# A helical minibinder for a MerR family regulator

A tyrosine projects from a helix at the centre of this site, with arginines and lysines on either side. It belongs to the target, a MerR family transcriptional regulator from Alphaproteobacteria.

Target sequence: MMVDKKILHDLAPRFTIGVLARKTGCNIETIRYYEKAGIIPHPARSDGGHRLYGTGHLKRLAFVMKARVLGFTLSEVKTLLRLVDERDRPCAEVRDLAASHLQNVQAKLADLRAMEVVLEEMVVTCDTDQSAECPLIERMFDEQISI

Starting binder, 91 residues: SFQELLERLKRRQGPRVMAALLDGLEEFAAEGSQGSEEEVREAARRIAYEAALRARPNPSSPEFREAYRDFVEAMLELARELEEDRREDNQ

This is the structural model for those sequences.
Amino acid sequence: MMVDKKILHDLAPRFTIGVLARKTGCNIETIRYYEKAGIIPHPARSDGGHRLYGTGHLKRLAFVMKARVLGFTLSEVKTLLRLVDERDRPCAEVRDLAASHLQNVQAKLADLRAMEVVLEEMVVTCDTDQSAECPLIERMFDEQISI
Amino acid sequence: SFQELLERLKRRQGPRVMAALLDGLEEFAAEGSQGSEEEVREAARRIAYEAALRARPNPSSPEFREAYRDFVEAMLELARELEEDRREDNQ
């Protein structure tokens, strides 16, 4: 017994861009950009010409959103998606990308720790100073604060 | 098309510059209104400047100026295509 592809296609869930945005938390304009940049595929069109997105778009966009939250650049996201899309993806290429990103994450953690030190000092300094000028602002512009 | 112009940029730019351009274009697109051609060109200058800090180019060189012109062309095309899509979705 053969299953008609048209029947399966007609039964699949379809979303407008507004619904896709709400389901993923992704801004509508960002979804349009991802289509133009080749991050997600072009949507199907309804009989009236409206864009219709499917479950594949939802899953792909959710992956992209998670990768962006983890700090991957869009270029790195496109590389990951290409490796997933290709059946012969080499494990070493995925490992090298992950190792490179780990270094980026470690650098961001160091920056956040430096920020933490500055903020802790601000909280203490502002508790003890009643002057009209905030010394924290002046100290943030001193050379000892590199950010 | 924007995708064709983007592929031309990819062939000429290193990966760090390209990553900066793609992320900058994401922010540009997310603003929702691309504005006038003048506003798009201003956004292009800002994004290209941030990307250029990574490559440290000679801004007077013909290579840099040509790459910059290509990027401005790509941004103008992206703005046009996003506006067209927005219009179609509102019908």
């Amino acid at each position: 017994m053969m299953v008609d592809k048209k029947i399966l296609h007609d039964l699949a869930p379809r979303f407008t861009i507004g619904v896709l945005a709400r389901k993923t938390g992704c801004n509508i304009e960002t979804i349009r950009y991802y289509e133009k940049a080749g991050i997600i595929p072009h949507p199907a069109r309804s009989d009236g010409g409206h864009r219709l997105y499917g479950t594949g778009h939802l899953k792909r966009l959710a992956f992209v959103m998670k990768a962006r939250v983890l700090g991957f650049t869009l270029s790195e996201v496109k590389t990951l998606l290409r490796l997933v899309d290709e059946r012969d993806r080499p494990c070493a290429e995925v490992r090298d990308l992950a190792a490179s990103h780990l270094q980026n994450v470690q650098a961001k953690l160091a920056d956040l720790r430096a920020m933490e030190v500055v903020l802790e000092e601000m909280v203490v300094t502002c508790d003890t100073d009643q002057s009209a000028e905030c010394p924290l602002i002046e100290r943030m512009f001193d050379e000892q604060i590199s950010i | 098309s924007f995708q064709e112009l983007l592929e031309r940029l990819k062939r000429r730019q290193g990966p760090r510059v390209m990553a900066a351009l793609l992320d900058g274009l994401e922010e540009f697109a997310a603003e929702g209104s691309q504005g006038s051609e003048e506003e798009v060109r201003e956004a292009a200058r800002r994004i290209a400047y941030e990307a250029a800090l990574r490559a440290r180019p000679n801004p007077s060189s013909p290579e840099f100026r040509e790459a910059y012109r290509d990027f401005v062309e790509a941004m103008l095309e992206l703005a046009r295509e996003l506006e067209e899509d927005r219009r179609e979705d509102n019908q």

All structures are computed, and each swap's effect is judged from a model's rating of the interface, not from measurement.

In the starting model, binder F2, L25, E26, A29 and L78 surround target Y33. D23 and E26, on binder helix 2, form salt bridges with target R68, while the acidic end of binder helix 4 faces target R32, R45 and R51. Each step alters the template, meaning the best design so far, and is compared with it. Residues belong to the binder unless marked as the target's.

## Step 1: D23L, E26Y, D85E

With D23L, E26Y and D85E, predicted affinity is much lower. The helix 2 swaps remove both carboxylates that pair with target R68, while D85E lengthens the acid between target K36 and R51. The lost charge pairing is a plausible cause, but the variant cannot be placed reliably, so its new contacts are unknown.

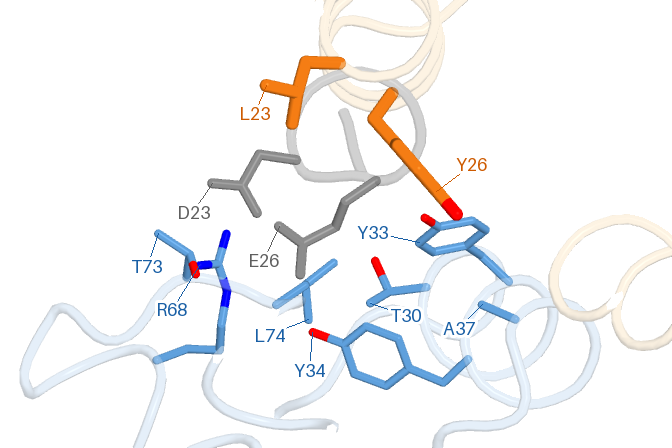
E26Y and D23L laid onto the template's pose near target Y33, Y34, R68 and L74, with old side chains gray, new ones orange and target residues blue. Each close-up shows one of several predicted models, with close polar atoms joined by dashes; the discussion ignores those that don't recur across predictions.

## Step 2: F2D, A19Y, G32R

F2D, A19Y and G32R decrease predicted affinity sharply, leaving the binding mode uncertain. In the template, the F2 ring on helix 1 rests against target Y33 and K36, a nonpolar contact that aspartate is poorly suited to make. A19 and G32 only graze the target, though their bulky replacements could also contribute.

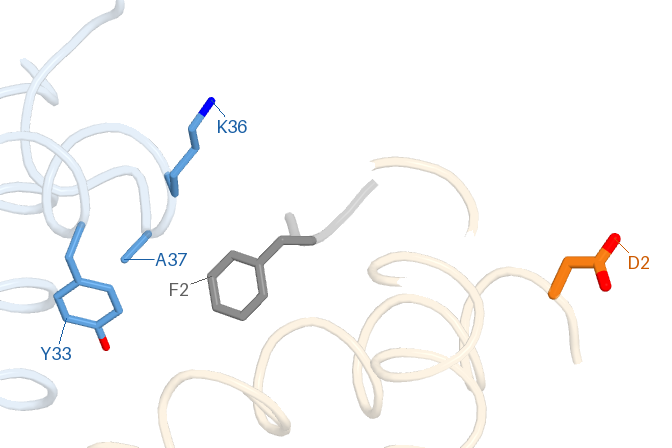
F2D superimposed on the template's pose, beside target Y33, K36 and A37.

## Step 3: F2W, D23L, A29K

The variant with F2W, D23L and A29K is far inferior by the score. Two neighbours of target Y33 grow larger and may crowd it. Leucine also cannot reproduce D23's salt bridge to target R68 or its hydrogen bond to the backbone of target L74. No dependable complex emerges.

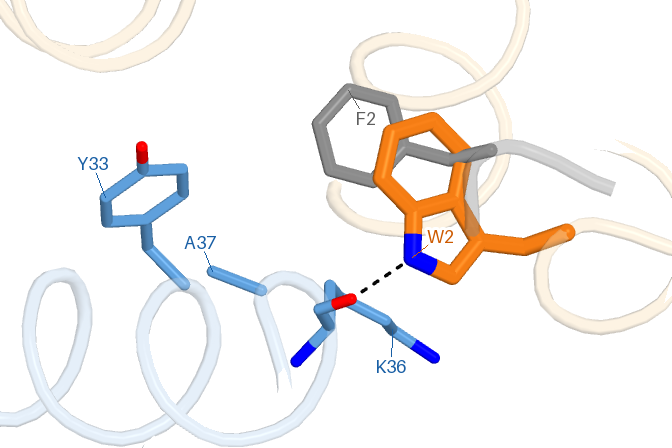
F2W with target Y33, K36 and A37.

## Step 4: A19Y, L82E, D85Y

Predicted affinity is about unchanged by A19Y, L82E and D85Y, and the template stays. Y19 reaches target S75, and E82 adds a salt bridge to the existing contact with target R32. Y85 still lies against target R51 but gives up the aspartate's salt bridges to target K36 and R51. Elsewhere, Q34 gains a hydrogen bond to target E29 as R86 loses its salt bridge there. Gains and losses may cancel.

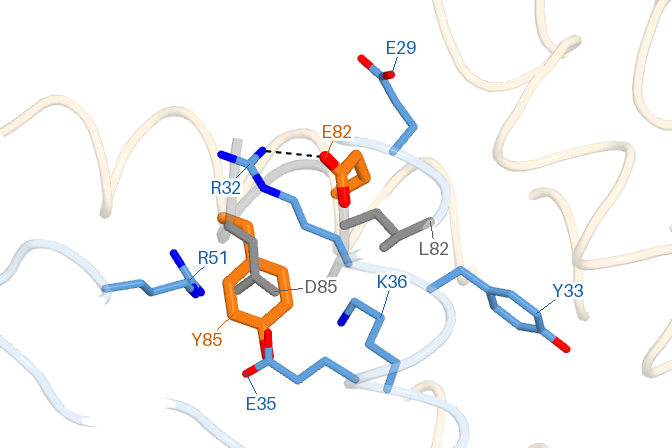
D85Y and L82E among target R32, E35, K36 and R51.

## Step 5: F2Y, E26I, D89Q

Combining F2Y, E26I and D89Q makes predicted affinity much lower, with no trustworthy placement. E26 normally touches target Y33 and L74 while bonding to target Y34 and R68, and isoleucine can supply neither polar link. The other swaps add a hydroxyl to the F2 ring and neutralise an acid facing target R32 and R51, so the cause is not isolated.

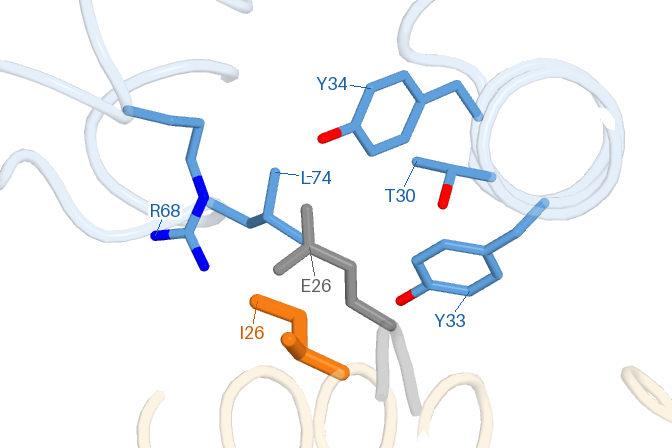
E26I overlaid on the template's pose, with target Y33, Y34, R68 and L74.

## Step 6: K10F, E26W, L82W

Predicted affinity decreases greatly with K10F, E26W and L82W. Removing K10 might ease repulsion from target K78, but any such benefit is outweighed. One tryptophan replaces the acid that links target Y34 and R68, and the other adds bulk beside target R32. The model finds no convincing arrangement for the complex.

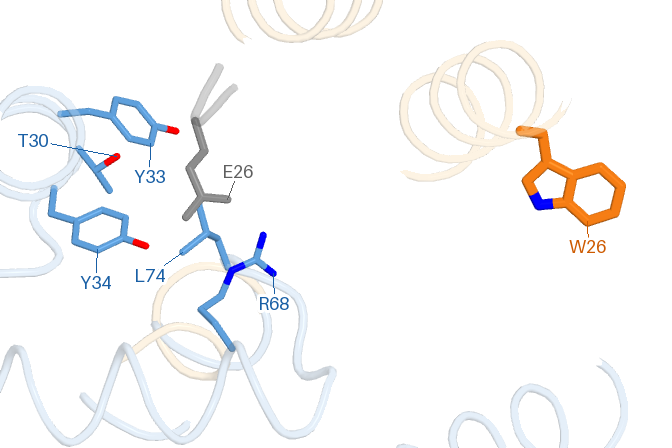
E26W set into the template's pose near target Y33, Y34 and R68.

## Step 7: F2A

F2A alone is inferior by the score. Alanine leaves only a methyl group where the ring met target Y33 and K36, and the binder's position becomes uncertain. This suggests that the ring provides useful nonpolar cover in the starting design.

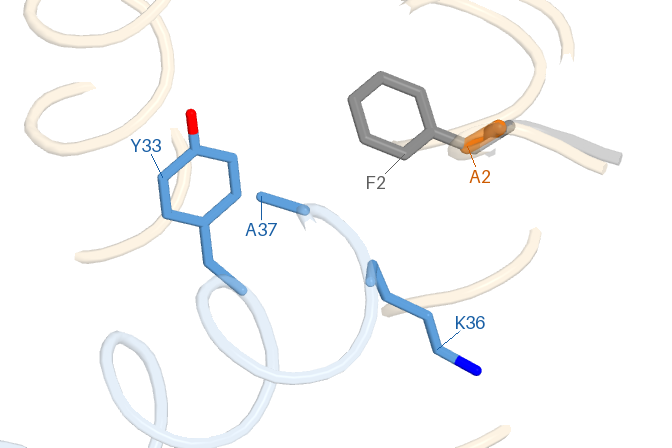
F2A next to target Y33, K36 and A37.

## Step 8: D85E

With D85E by itself, predicted affinity is lower, and the docking is unreliable. The charge is retained, but an extra methylene may shift the carboxylate out of line with target K36 and R51. Size alone is an unlikely explanation, since tyrosine is tolerated here alongside the other swaps of step 4.

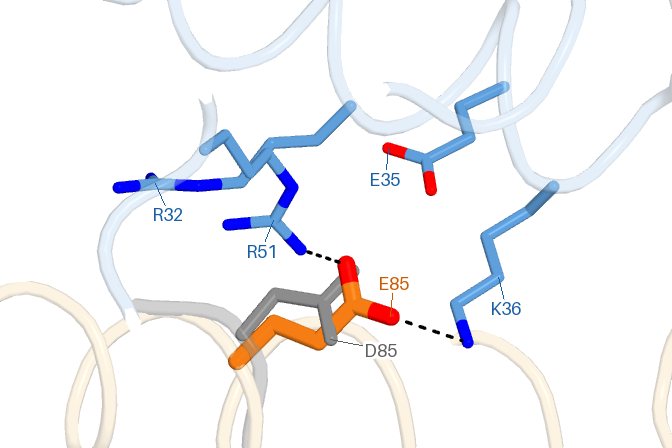
D85E amid target R32, E35, K36 and R51.

## Step 9: E26K, L82E, R86N

E26K, L82E and R86N bring a large decrease in predicted affinity, and the new contacts cannot be assigned. Lysine puts a positive charge where E26 paired with target R68, and asparagine cannot keep R86's salt bridge to target E29. Because L82E is tolerated in step 4, suspicion falls on these two, especially the charge reversal.

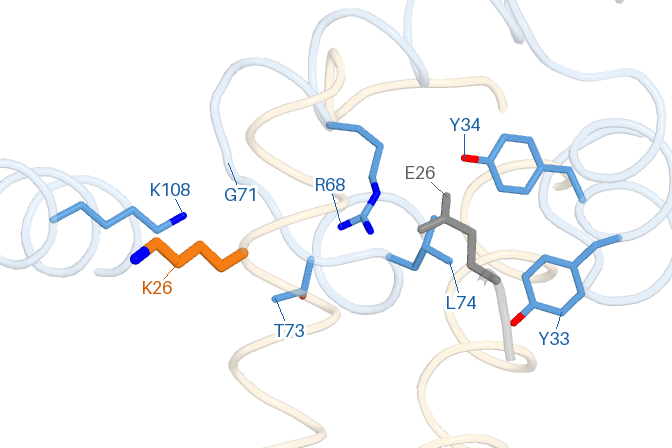
E26K laid onto the template's pose by target Y33, Y34, R68 and L74.

## Step 10: F2E, K10L, A19D

A design carrying F2E, K10L and A19D is far inferior by the score and has no well-defined binding mode. It trades the ring against target Y33 for an acid, removes a charge near target K78, and adds one near target T73 and S75. Stripping water from the new acids may be costly, but the effects cannot be separated.

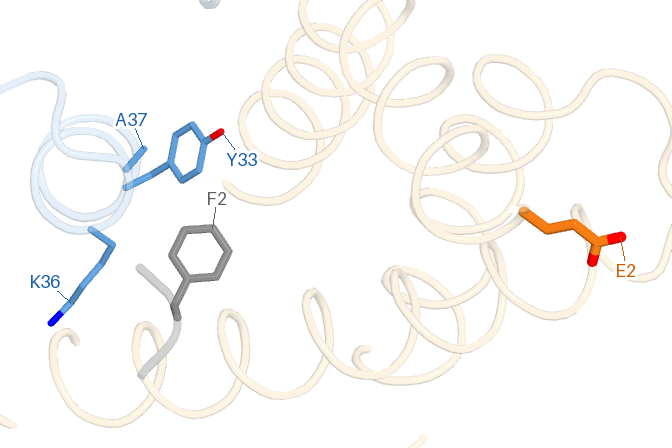
F2E placed on the template's pose, with target Y33, K36 and A37.

## Step 11: A30Q, E88Q, D89Q

With A30Q, E88Q and D89Q, predicted affinity is much higher, and this variant becomes the template. On helix 2, A30 only brushes target N27, E29 and T30, whereas the longer glutamine settles against target N27. Nearby, Q34 gains contact with target E29.

On helix 4, Q88 loses the salt bridges to target R45 and R51. Q89 exchanges those with target R32 and R51 for a hydrogen bond to target R51 and a backbone hydrogen bond with target H50. This step alone cannot show which swap helps.

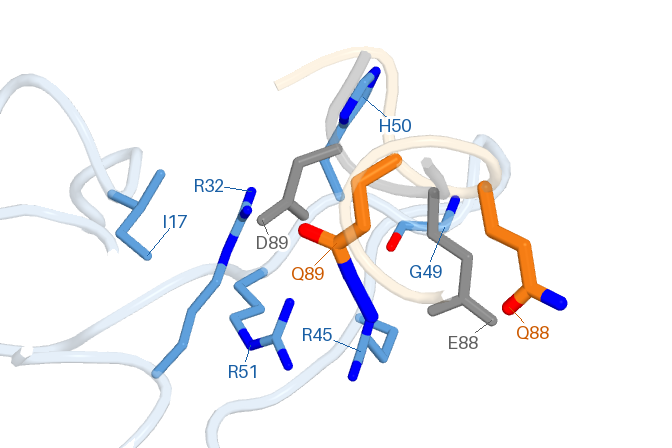
D89Q and E88Q facing target R32, R45, H50 and R51.

## Step 12: L22K, D23A, A29L

Predicted affinity decreases steeply after L22K, D23A and A29L, and the model cannot dock the variant with confidence. Lysine brings charge to the spot where L22 meets target L74 and S75. Alanine lacks the carboxylate with which D23 holds target R68 and the backbone of target L74, and the larger L29 may crowd target Y33. Any of these could unseat helix 2.

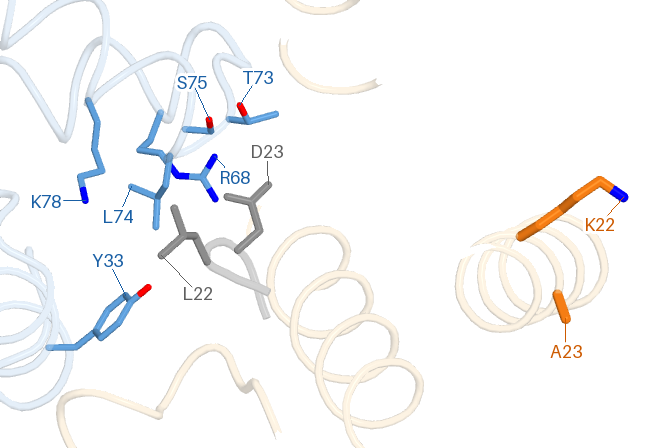
L22K and D23A superimposed on the template's pose near target Y33, R68, L74 and S75.

## Step 13: F2E, Q30A, Q89D

Together, F2E, Q30A and Q89D are inferior by the score. E2 scarcely reaches target Y33, and A30 gives up the close contact with target N27. D89 forms salt bridges with target R32, R45 and R51, but these apparently do not make up for the lost packing.

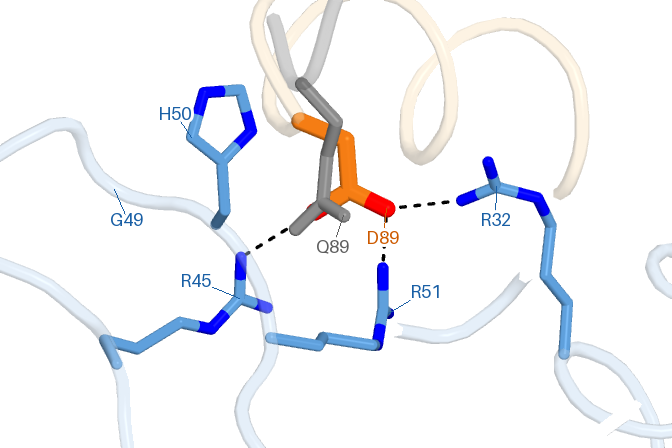
Q89D with target R32, R45, H50 and R51.

## Step 14: L25P

L25P makes predicted affinity much lower. Proline still touches target Y33, as leucine does, but Q30 loses contact with target N27 and R86 no longer rests against target E29. Proline lacks the backbone amide hydrogen that a helix uses, so distortion of helix 2 is a reasonable inference.

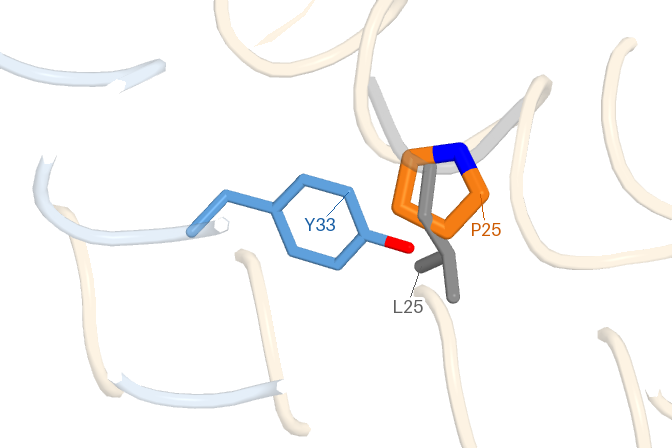
L25P beside target Y33.

## Step 15: Q89D

Predicted affinity increases with Q89D, which is carried into the template. The restored aspartate replaces glutamine's hydrogen bonds with salt bridges to target R32 and R51, and D85 regains its packing against target R51. A negative charge appears to suit this arginine cluster better than a neutral amide, implying that step 11 gains despite D89Q.

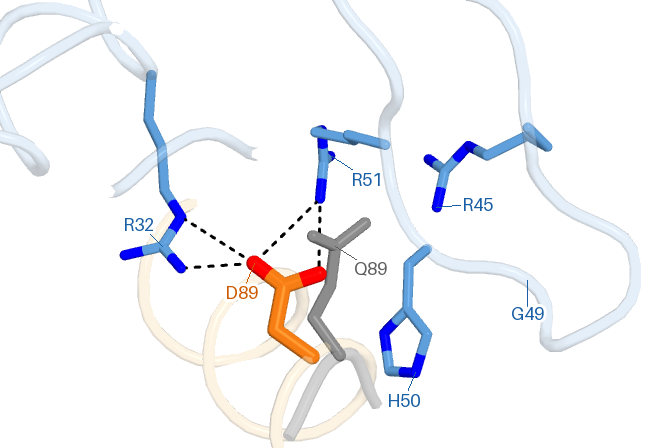
Q89D as a single swap, near target R32, R45, H50 and R51.

## Step 16: L25P, R56F, Q88E

For L25P, R56F and Q88E, predicted affinity is lower. P25 keeps contact with target Y33, loop position 56 makes no lasting contact before or after, and E88 recovers salt bridges to target R45 and R51. Given step 14, the proline is the likeliest cause.

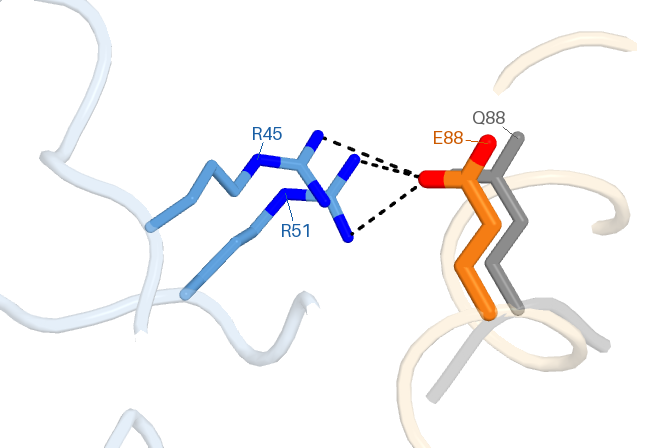
Q88E opposite target R45 and R51.

## Step 17: L25A, E27R, Q88E

The variant with L25A, E27R and Q88E is roughly level by the score and is not kept. Alanine still meets target Y33, position 27 remains unengaged, and E88 pairs with target R45 and R51. Tolerance of alanine suggests that proline's cost at position 25 comes from its backbone more than from the missing leucine.

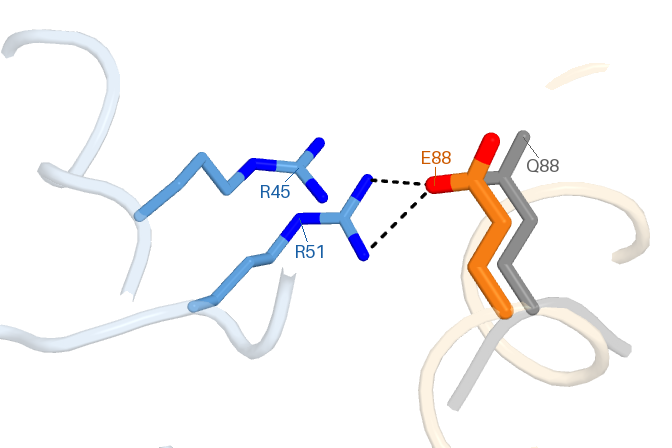
Q88E alongside target R45 and R51.

## Step 18: R56H

R56H leaves predicted affinity essentially the same, so the template stands. Neither arginine nor histidine makes a sustained contact with the target from this loop, which fits the neutral result.

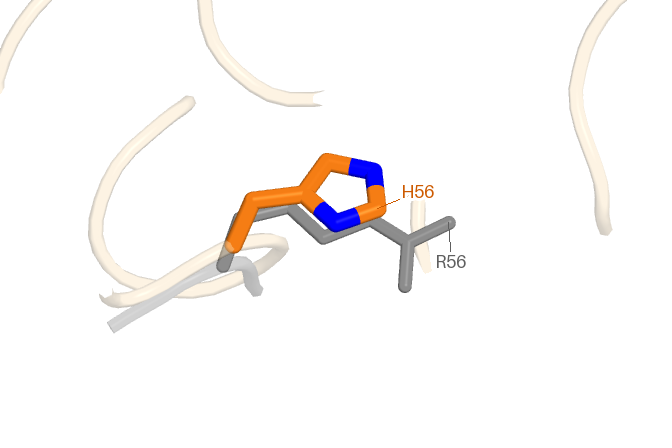
R56H, with no target residue near enough to draw.

## Step 19: Q88E

With Q88E alone, predicted affinity holds about steady, and the template keeps Q88. Glutamine only skims target R45, while glutamate forms a salt bridge with target R51. The contacts do not explain why this brings no benefit. The variant differs from the starting binder only by A30Q, which singles out that swap as the main source of the predicted gain.

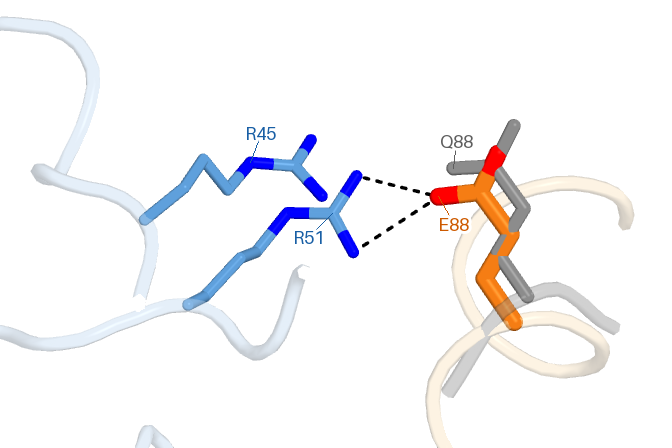
Q88E as a single swap, with target R45 and R51.

## The final design: A30Q, E88Q

The best design overall is the template from step 15. It carries A30Q and E88Q, and its predicted affinity is much higher than the starting binder's, with a confidently modelled interface.

Final sequence: SFQELLERLKRRQGPRVMAALLDGLEEFAQEGSQGSEEEVREAARRIAYEAALRARPNPSSPEFREAYRDFVEAMLELARELEEDRRQDNQ

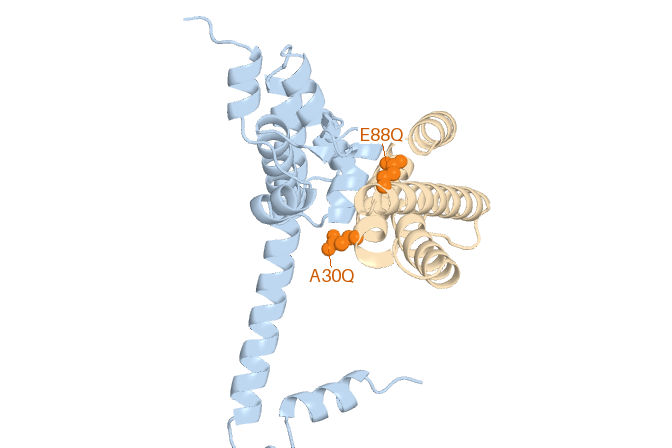
The whole final complex, with the target pale blue, the binder pale orange and the A30Q and E88Q side chains as orange spheres.

## What the target wants from a binder

The predictions favor a largely nonpolar collar around target Y33, formed by F2, L25, A29 and L78, with L22 alongside at target S75. Phenylalanine is preferred to alanine at position 2, whereas position 25 appears to accept a small side chain. Glutamine at position 30, long enough to lie against target N27, is the best-supported improvement.

They also favor acids facing the target's basic patches: D23 and E26 at target R68, E81 and D85 at target K36, and D89 at target R32 and R51. Single swaps support aspartate over glutamate at 85 and over glutamine at 89. Every variant that replaces D23 or E26 has much lower predicted affinity, though each includes other swaps, and L78 and E81 are supported by modelled contacts alone. Position 88 takes glutamine or glutamate, and loop position 56 takes arginine or histidine.

The changes to avoid, by these predictions, are proline at position 25, loss of the helix 2 acids and, more tentatively, added charge or bulk in the collar around target Y33.